# Substitutions in a minibinder against a YdhG-like protein

A tyrosine on a loop is the only large aromatic side chain at this site on the YdhG-like domain-containing protein from Nonomuraea. The site also takes in strands bearing hydrophobic and acidic residues, a loop histidine, a pair of loop lysines and a short stretch of helix.

Target sequence: MEDQAAALLATCSPEICTLAGAARNFLRRLLPDAQEEVDEPARLIAYTYQPGTYKGLIVAIALHQAHINLMFARGADLLTQDPTALLEGTGKKARHVKISTESRLSDPDLAALVSAASVLTASR

Starting minibinder, 64 residues: MKIRSYEDVRRAIEEVGLSPEEIVKDIEDQKIPEYKAVVERAKFALDAGEPKAAIAKVEKFFRR

Co-folded model of the target and the binder:
Amino acid sequence: MEDQAAALLATCSPEICTLAGAARNFLRRLLPDAQEEVDEPARLIAYTYQPGTYKGLIVAIALHQAHINLMFARGADLLTQDPTALLEGTGKKARHVKISTESRLSDPDLAALVSAASVLTASR
Amino acid sequence: MKIRSYEDVRRAIEEVGLSPEEIVKDIEDQKIPEYKAVVERAKFALDAGEPKAAIAKVEKFFRR
Repeated sequence: MEDQAAALLATCSPEICTLAGAARNFLRRLLPDAQEEVDEPARLIAYTYQPGTYKGLIVAIALHQAHINLMFARGADLLTQDPTALLEGTGKKARHVKISTESRLSDPDLAALVSAASVLTASR
Repeated sequence: MKIRSYEDVRRAIEEVGLSPEEIVKDIEDQKIPEYKAVVERAKFALDAGEPKAAIAKVEKFFRR
């Protein structure tokens, strides 16, 4: 079967392809039981426990020209678990983390946010 | 405006000048059950600060 995420990443600059690929590996390691759901027109790679539903959305990679965002569907509920204020945005539920370099993916605070999002989404 | 087609989305953007938020609200306010899932996914993208992704999801929905 074709790898839709790889195909989408191939449309990016080499720098974003490398960065988003690292983010993809990072998320797949932390979320081994989640399914990857690619939305090419929206330029999103989502991780979900229930494809096709909002309820199952954990986190998504949003591709931009000079950076990526990790979009957290329940980001507002994670603010108490974000001591270094990685989460940005003012939406009712969702937040994002801006990632401009691969080194951000080594931050244990980011890994903790992803794990917390997984637990929160699984308990629903 | 009652956005019910891909062409309605394009007119909303190009002719009327509606923002992504206004487009999603127009669709939500119609209260059409078949639109509920796309509205939820588009609102997620808006909440996360990704308005272009929200519009792309709406456009994909109406082109299908």

All structures here were modeled, so every effect on binding is a prediction rather than a measurement. Each variant was built on the best design so far, called the reference, and compared with it.

## Gln30Ser and Glu50Asp

Together, Gln30Ser in the binder's helix 2 and Glu50Asp in the loop after helix 3 were expected to hurt binding. Neither this variant nor the start could be placed reliably on the target, so contacts offered no explanation. The start remained the reference.

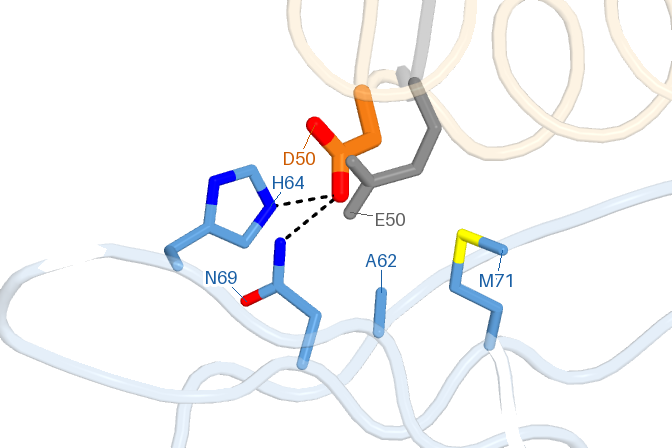
Glu50Asp near target Ala62, His64, Asn69 and Met71, with the old side chain gray, the new one orange and target residues blue. Here and below, any dashes link polar atoms that lie close in one sampled model; the text counts only contacts that most of the models share.

## Lys57Ser

Lys57Ser, in helix 4, was predicted to be beneficial and was carried forward. The binder now took up a defined position, with Ser57 hydrogen-bonded to target Asp39. A short hydroxyl side chain probably fitted beside that carboxylate better than a long lysine, despite the lysine's complementary charge.

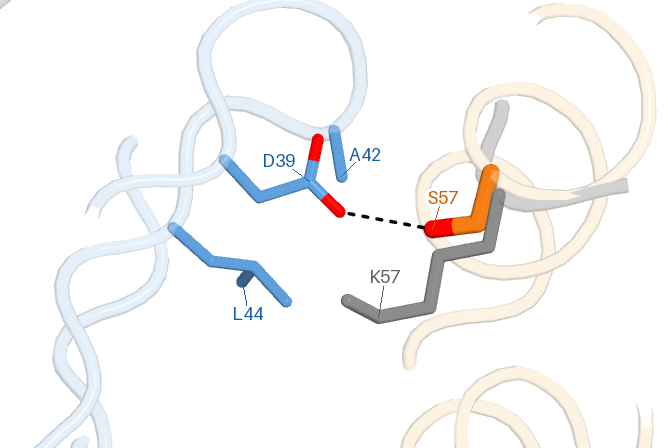
Lys57Ser with target Asp39, Ala42 and Leu44.

## Asp47His

Asp47His, in helix 3, was predicted to be strongly deleterious and was dropped. The aspartate had rested against target Gly91 and Ala94 and hydrogen-bonded to the Lys93 backbone. With histidine, no reliable complex emerged. A small carboxylate suits a loop's backbone amides, and a bulkier ring was presumably a poor substitute.

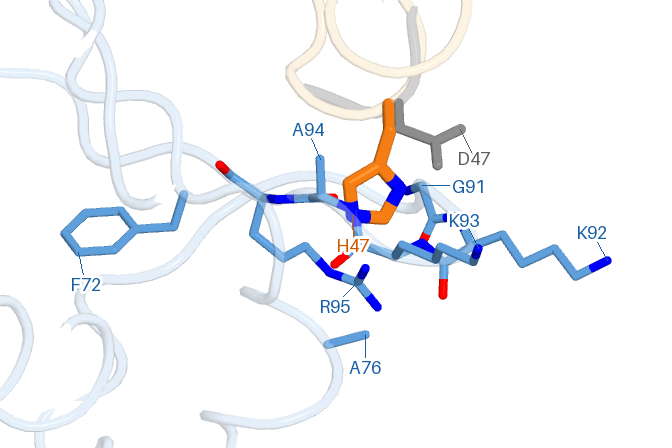
Asp47His, laid onto the reference's pose, beside target Gly91, Lys92, Lys93 and Ala94.

## Glu40Arg and Phe44Tyr

The variant with Glu40Arg and Phe44Tyr, both in helix 3, was expected to be a far weaker binder. Glu40 had leaned on target Tyr54, while Phe44 had sat among Tyr54, Leu57, Ala60, Met71, Ala73 and Ala94. The binder's placement became uncertain. Either a hydroxyl in that hydrophobic pocket or the charge reversal could have been responsible.

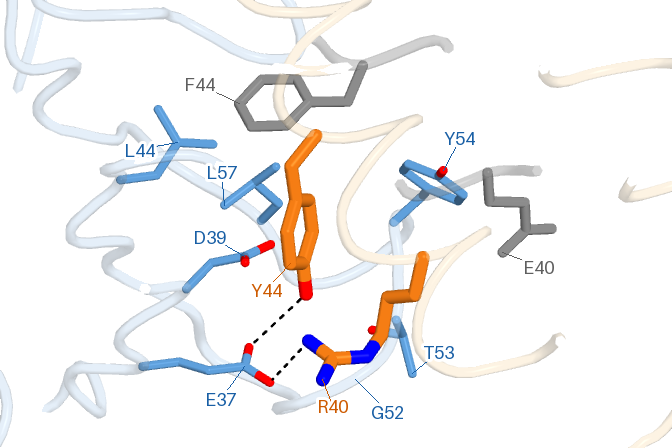
Phe44Tyr and Glu40Arg with target Glu37, Asp39, Tyr54 and Leu57.

## Asp47Ser

Asp47Ser was expected to hurt badly, and the model lost its defined binding mode. Since a small side chain fared as poorly as histidine, bulk alone seemed an unlikely explanation. The target loop around Lys93 probably needed aspartate's charge or geometry.

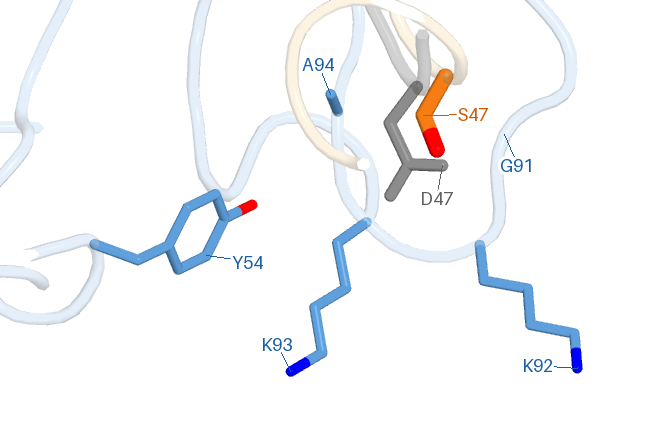
Asp47Ser with target Tyr54 and Gly91 through Ala94.

## Ala48Leu and Glu50Trp

Ala48Leu with Glu50Trp was predicted to be highly deleterious. Ala48, in helix 3, had touched target Met71 and made a backbone hydrogen bond to His96. Glu50 had lain over target Ala62 and Met71 while hydrogen-bonding to His64 and Asn69. The variant had no dependable placement, perhaps through crowding or lost polar contacts, though neither substitution could be singled out.

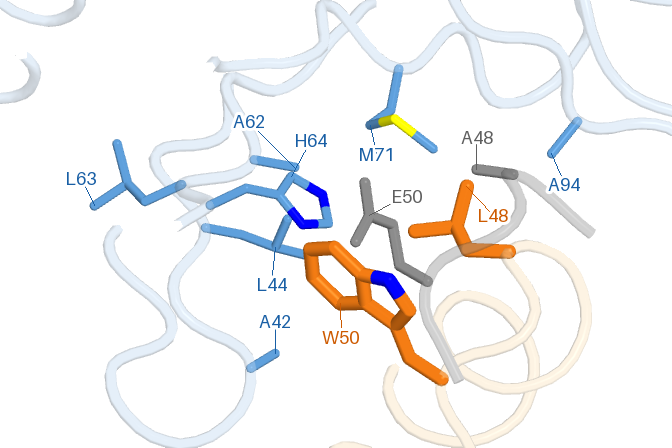
Glu50Trp and Ala48Leu with target Ala62, His64, Met71 and Ala94.

## Glu40Met

Glu40Met was expected to give a weaker binder. Glutamate had lain against target Tyr54, whereas methionine's contacts could not be assigned with confidence. Methionine can also pack against a ring, so the loss suggested that the carboxylate itself was useful.

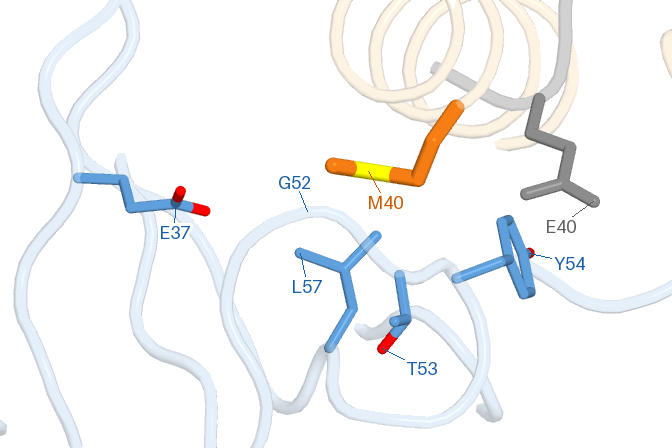
Glu40Met with target Gly52, Thr53 and Tyr54.

## Phe44Gln

Phe44Gln was predicted to be severely deleterious, leaving no trustworthy complex. A flexible polar amide would probably fill the hollow around target Leu57 and Met71 poorly, and would pay a price for shedding its water.

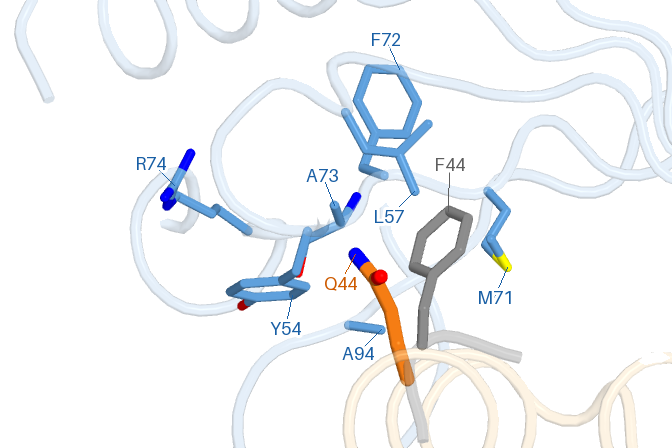
Phe44Gln with target Tyr54, Leu57, Met71 and Ala73.

## Ala53Ser

Ala53Ser, in helix 4, was predicted to be neutral and was not kept. Serine preserved alanine's contacts with target Ala42 and Leu44 and added a hydrogen bond to the Ala42 backbone. That bond may only have repaid the cost of desolvating the hydroxyl.

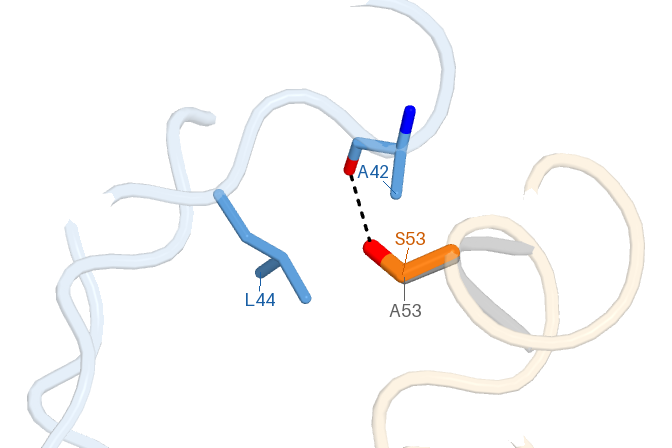
Ala53Ser with target Ala42 and Leu44.

## Glu50Gln

Glu50Gln was expected to hurt binding greatly, and the binder no longer settled clearly on the target. Glutamine retains glutamate's shape but loses its charge and trades an acceptor for a donor. The hydrogen bonds to target His64 and Asn69 therefore seemed to favor a carboxylate.

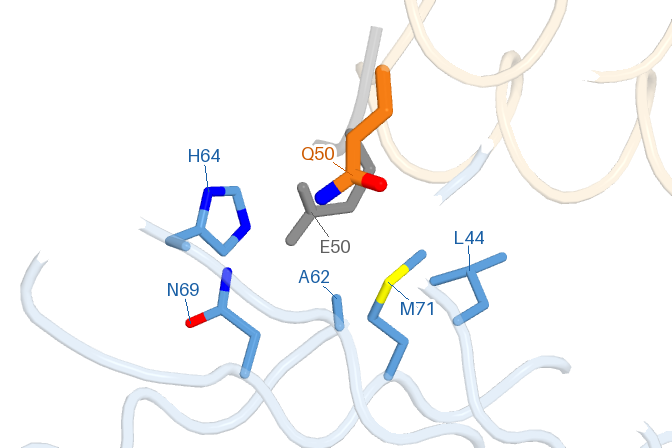
Glu50Gln with target Ala62, His64, Asn69 and Met71.

## Asp47Glu and Glu50Thr

Combining Asp47Glu with Glu50Thr was expected to yield a much weaker binder. Its interface could not be modeled reliably. Glutamate may have been too long for the target's Lys93 loop, or threonine unable to reach His64 and Asn69; the pair did not separate these possibilities.

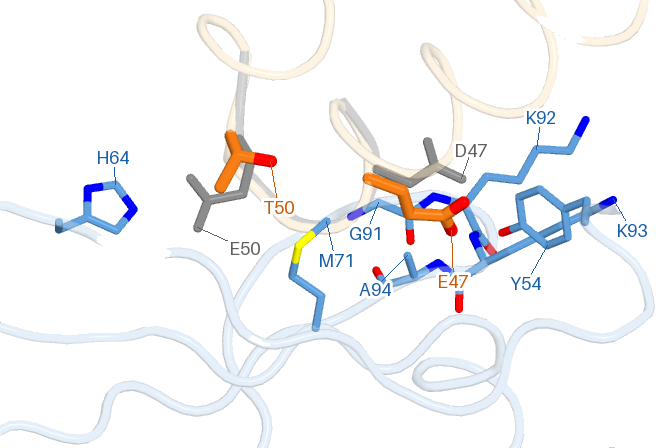
Asp47Glu and Glu50Thr, laid onto the reference's pose, with target His64, Met71 and Gly91 through Ala94.

## Ala48Asp and Lys60Gly

Ala48Asp plus Lys60Gly was predicted to be strongly deleterious. Ala48 had contacted target Met71, and Lys60, in helix 4, had contacted target Pro41. The variant's position was unresolved. A charge pressed against methionine was a plausible cause, but this pair alone could not establish it.

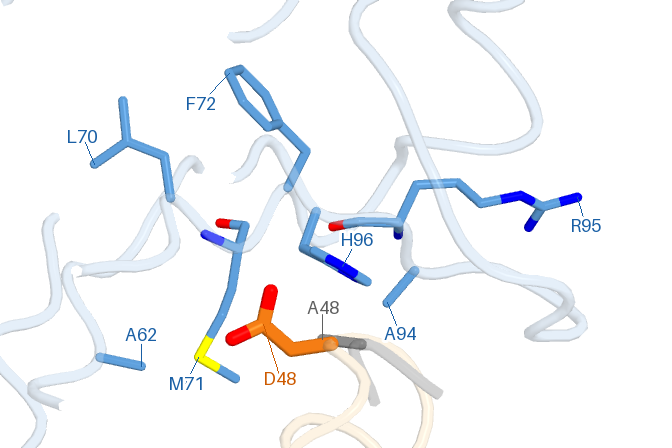
Ala48Asp, laid onto the reference's pose, with target Met71, Ala94 and His96.

## Lys60Ile

Lys60Ile was expected to hurt. Lysine's contact with target Pro41 gave way to an uncertain placement, possibly because a stiff, branched side chain could not bend away from the proline. The reference still carried only Lys57Ser.

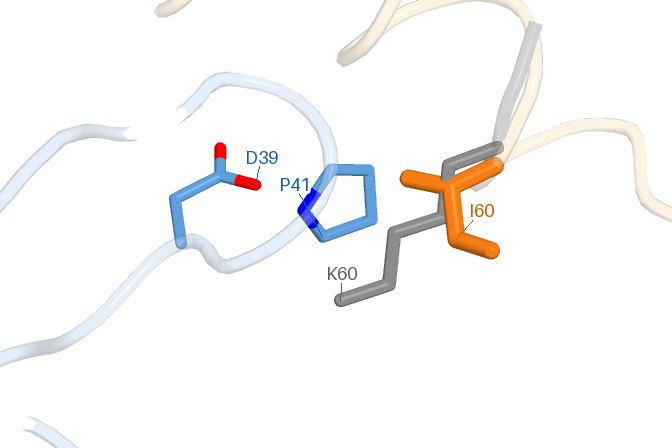
Lys60Ile with target Asp39 and Pro41.

## Phe44Leu

Phe44Leu was predicted to be deleterious and was discarded. It too lacked a convincing binding mode, although the penalty was smaller than with glutamine. Hydrophobicity apparently counted in the pocket between target Tyr54 and Met71, but leucine probably could not replace the broad, flat ring.

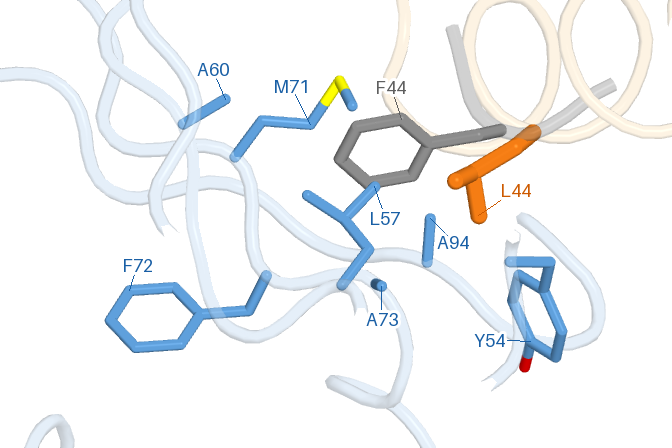
Phe44Leu with target Tyr54, Leu57, Ala60 and Met71.

## Lys60Gly

Lys60Gly alone was expected to be a far stronger binder and became the reference. Glycine only grazed target Pro41, and binder Ala56 lost its contact with that proline. Helix 3 gained, however: Glu40 met target Thr53, Lys43 met Tyr54, and Asp47 hydrogen-bonded to Tyr54. Removing the side chain may have let the binder settle toward the tyrosine loop. The result also implicated Ala48Asp in the earlier pair's loss.

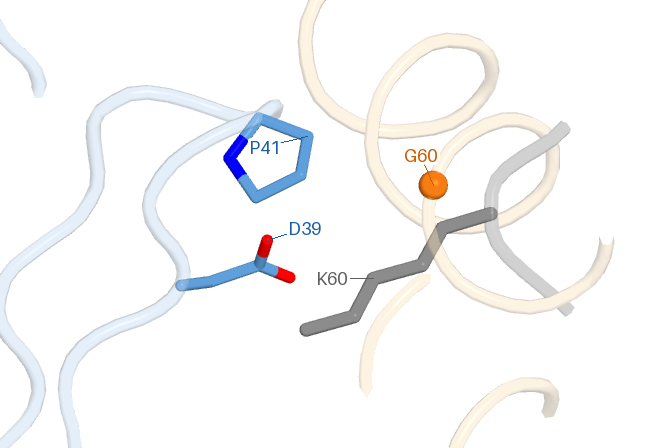
Lys60Gly with target Asp39 and Pro41.

## Ile23Val and Ala45Leu

Ile23Val and Ala45Leu together were expected to help, and both entered the reference. Position 23, in helix 2, made no persistent target contact before or after. In helix 3, Ala45 had just brushed target Met71, whereas Leu45 packed against target Leu44.

Binder Arg41 also gained contact with Leu44, and Ala56 returned to Pro41, while binder Lys43, Asp47 and Ala48 lost packing with target Tyr54, Lys93 and Met71, respectively. The new leucine pairing was a plausible source of the gain, though it was never tested alone.

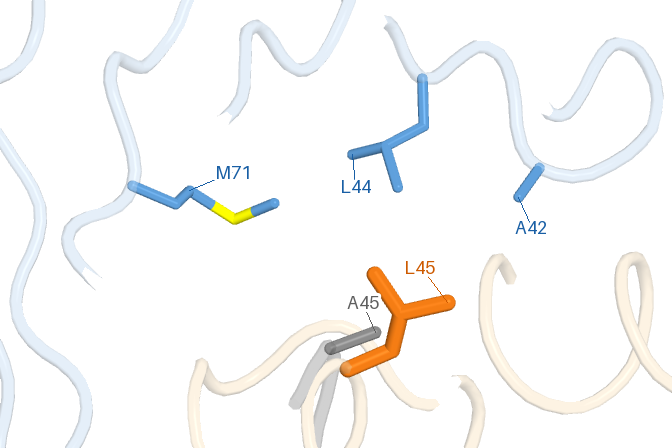
Ala45Leu with target Ala42, Leu44 and Met71.

## Ser57Val

Ser57Val was predicted to be deleterious, so serine stayed. Valine touched target Ala42 but could not hydrogen-bond to Asp39. Binder Arg41 shifted its packing from target Leu44 to Asp39, and Phe44 and Glu50 lost contact with target Ala60 and Met71, respectively. Taken with the original lysine, this suggested a position best filled by something both small and polar.

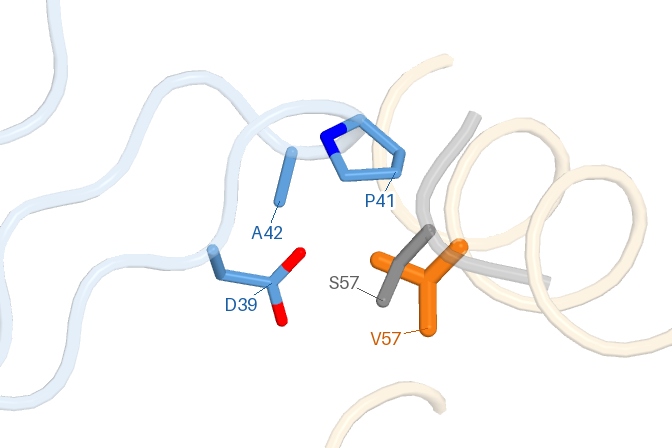
Ser57Val with target Asp39, Pro41 and Ala42.

## Ala56Leu

Ala56Leu, in helix 4, was predicted to be neutral and left the reference unchanged. Both side chains rested on target Pro41, and the extra carbons apparently found nothing further to grip.

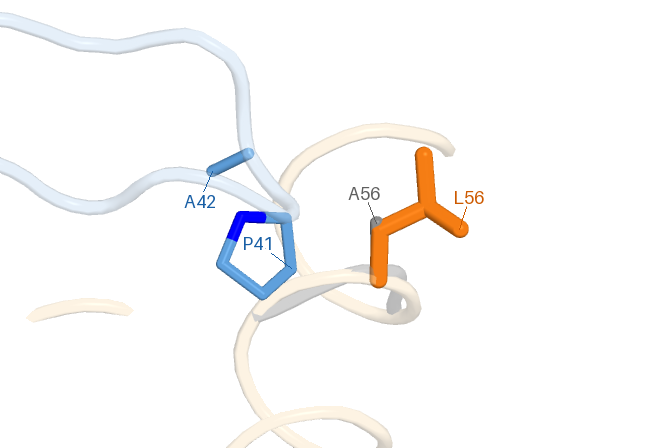
Ala56Leu with target Pro41 and Ala42.

## The resulting design

The best design combined Ile23Val, Ala45Leu, Lys57Ser and Lys60Gly. It had a confidently modeled interface and was expected to be a far stronger binder than the start.

Final sequence: MKIRSYEDVRRAIEEVGLSPEEVVKDIEDQKIPEYKAVVERAKFLLDAGEPKAAIASVEGFFRR

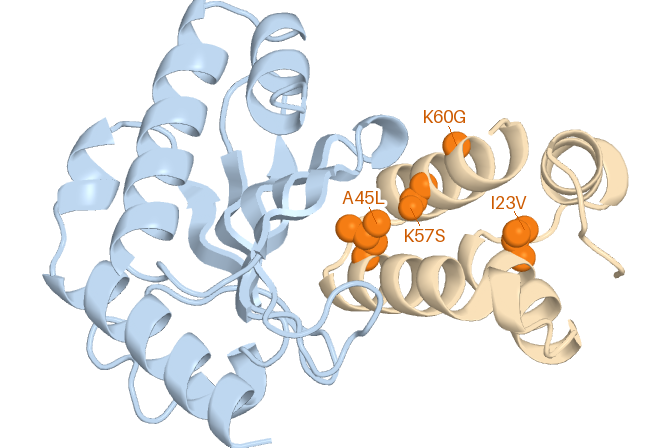
The whole final complex, with the target pale blue, the binder pale orange and side chains that differ from the start as orange spheres.

## What the predictions favored

The predictions favored a binder anchored by helix 3, with Phe44 among target Tyr54, Leu57, Ala60, Met71 and Ala73. Acidic side chains flanked this ring. In the final model, binder Glu40 hydrogen-bonded to the target's Tyr54 backbone, Asp47 to Tyr54 and the backbone of Lys92 through Ala94, and Glu50, in the following loop, to His64. Binder Arg41, which was never varied, formed salt bridges with target Glu37 and Asp39, while the hydrophobic Leu45 covered target Leu44.

Along helix 4, the models preferred small residues: serine at 57 to meet target Asp39, and glycine at 60 beside Pro41, with alanine sufficient at 53 and 56. They argued against replacing Phe44, removing the carboxylates at 40, 47 or 50, or putting branched hydrophobic residues at 57 or 60. On the evidence of paired substitutions, an acid at 48 was also best avoided.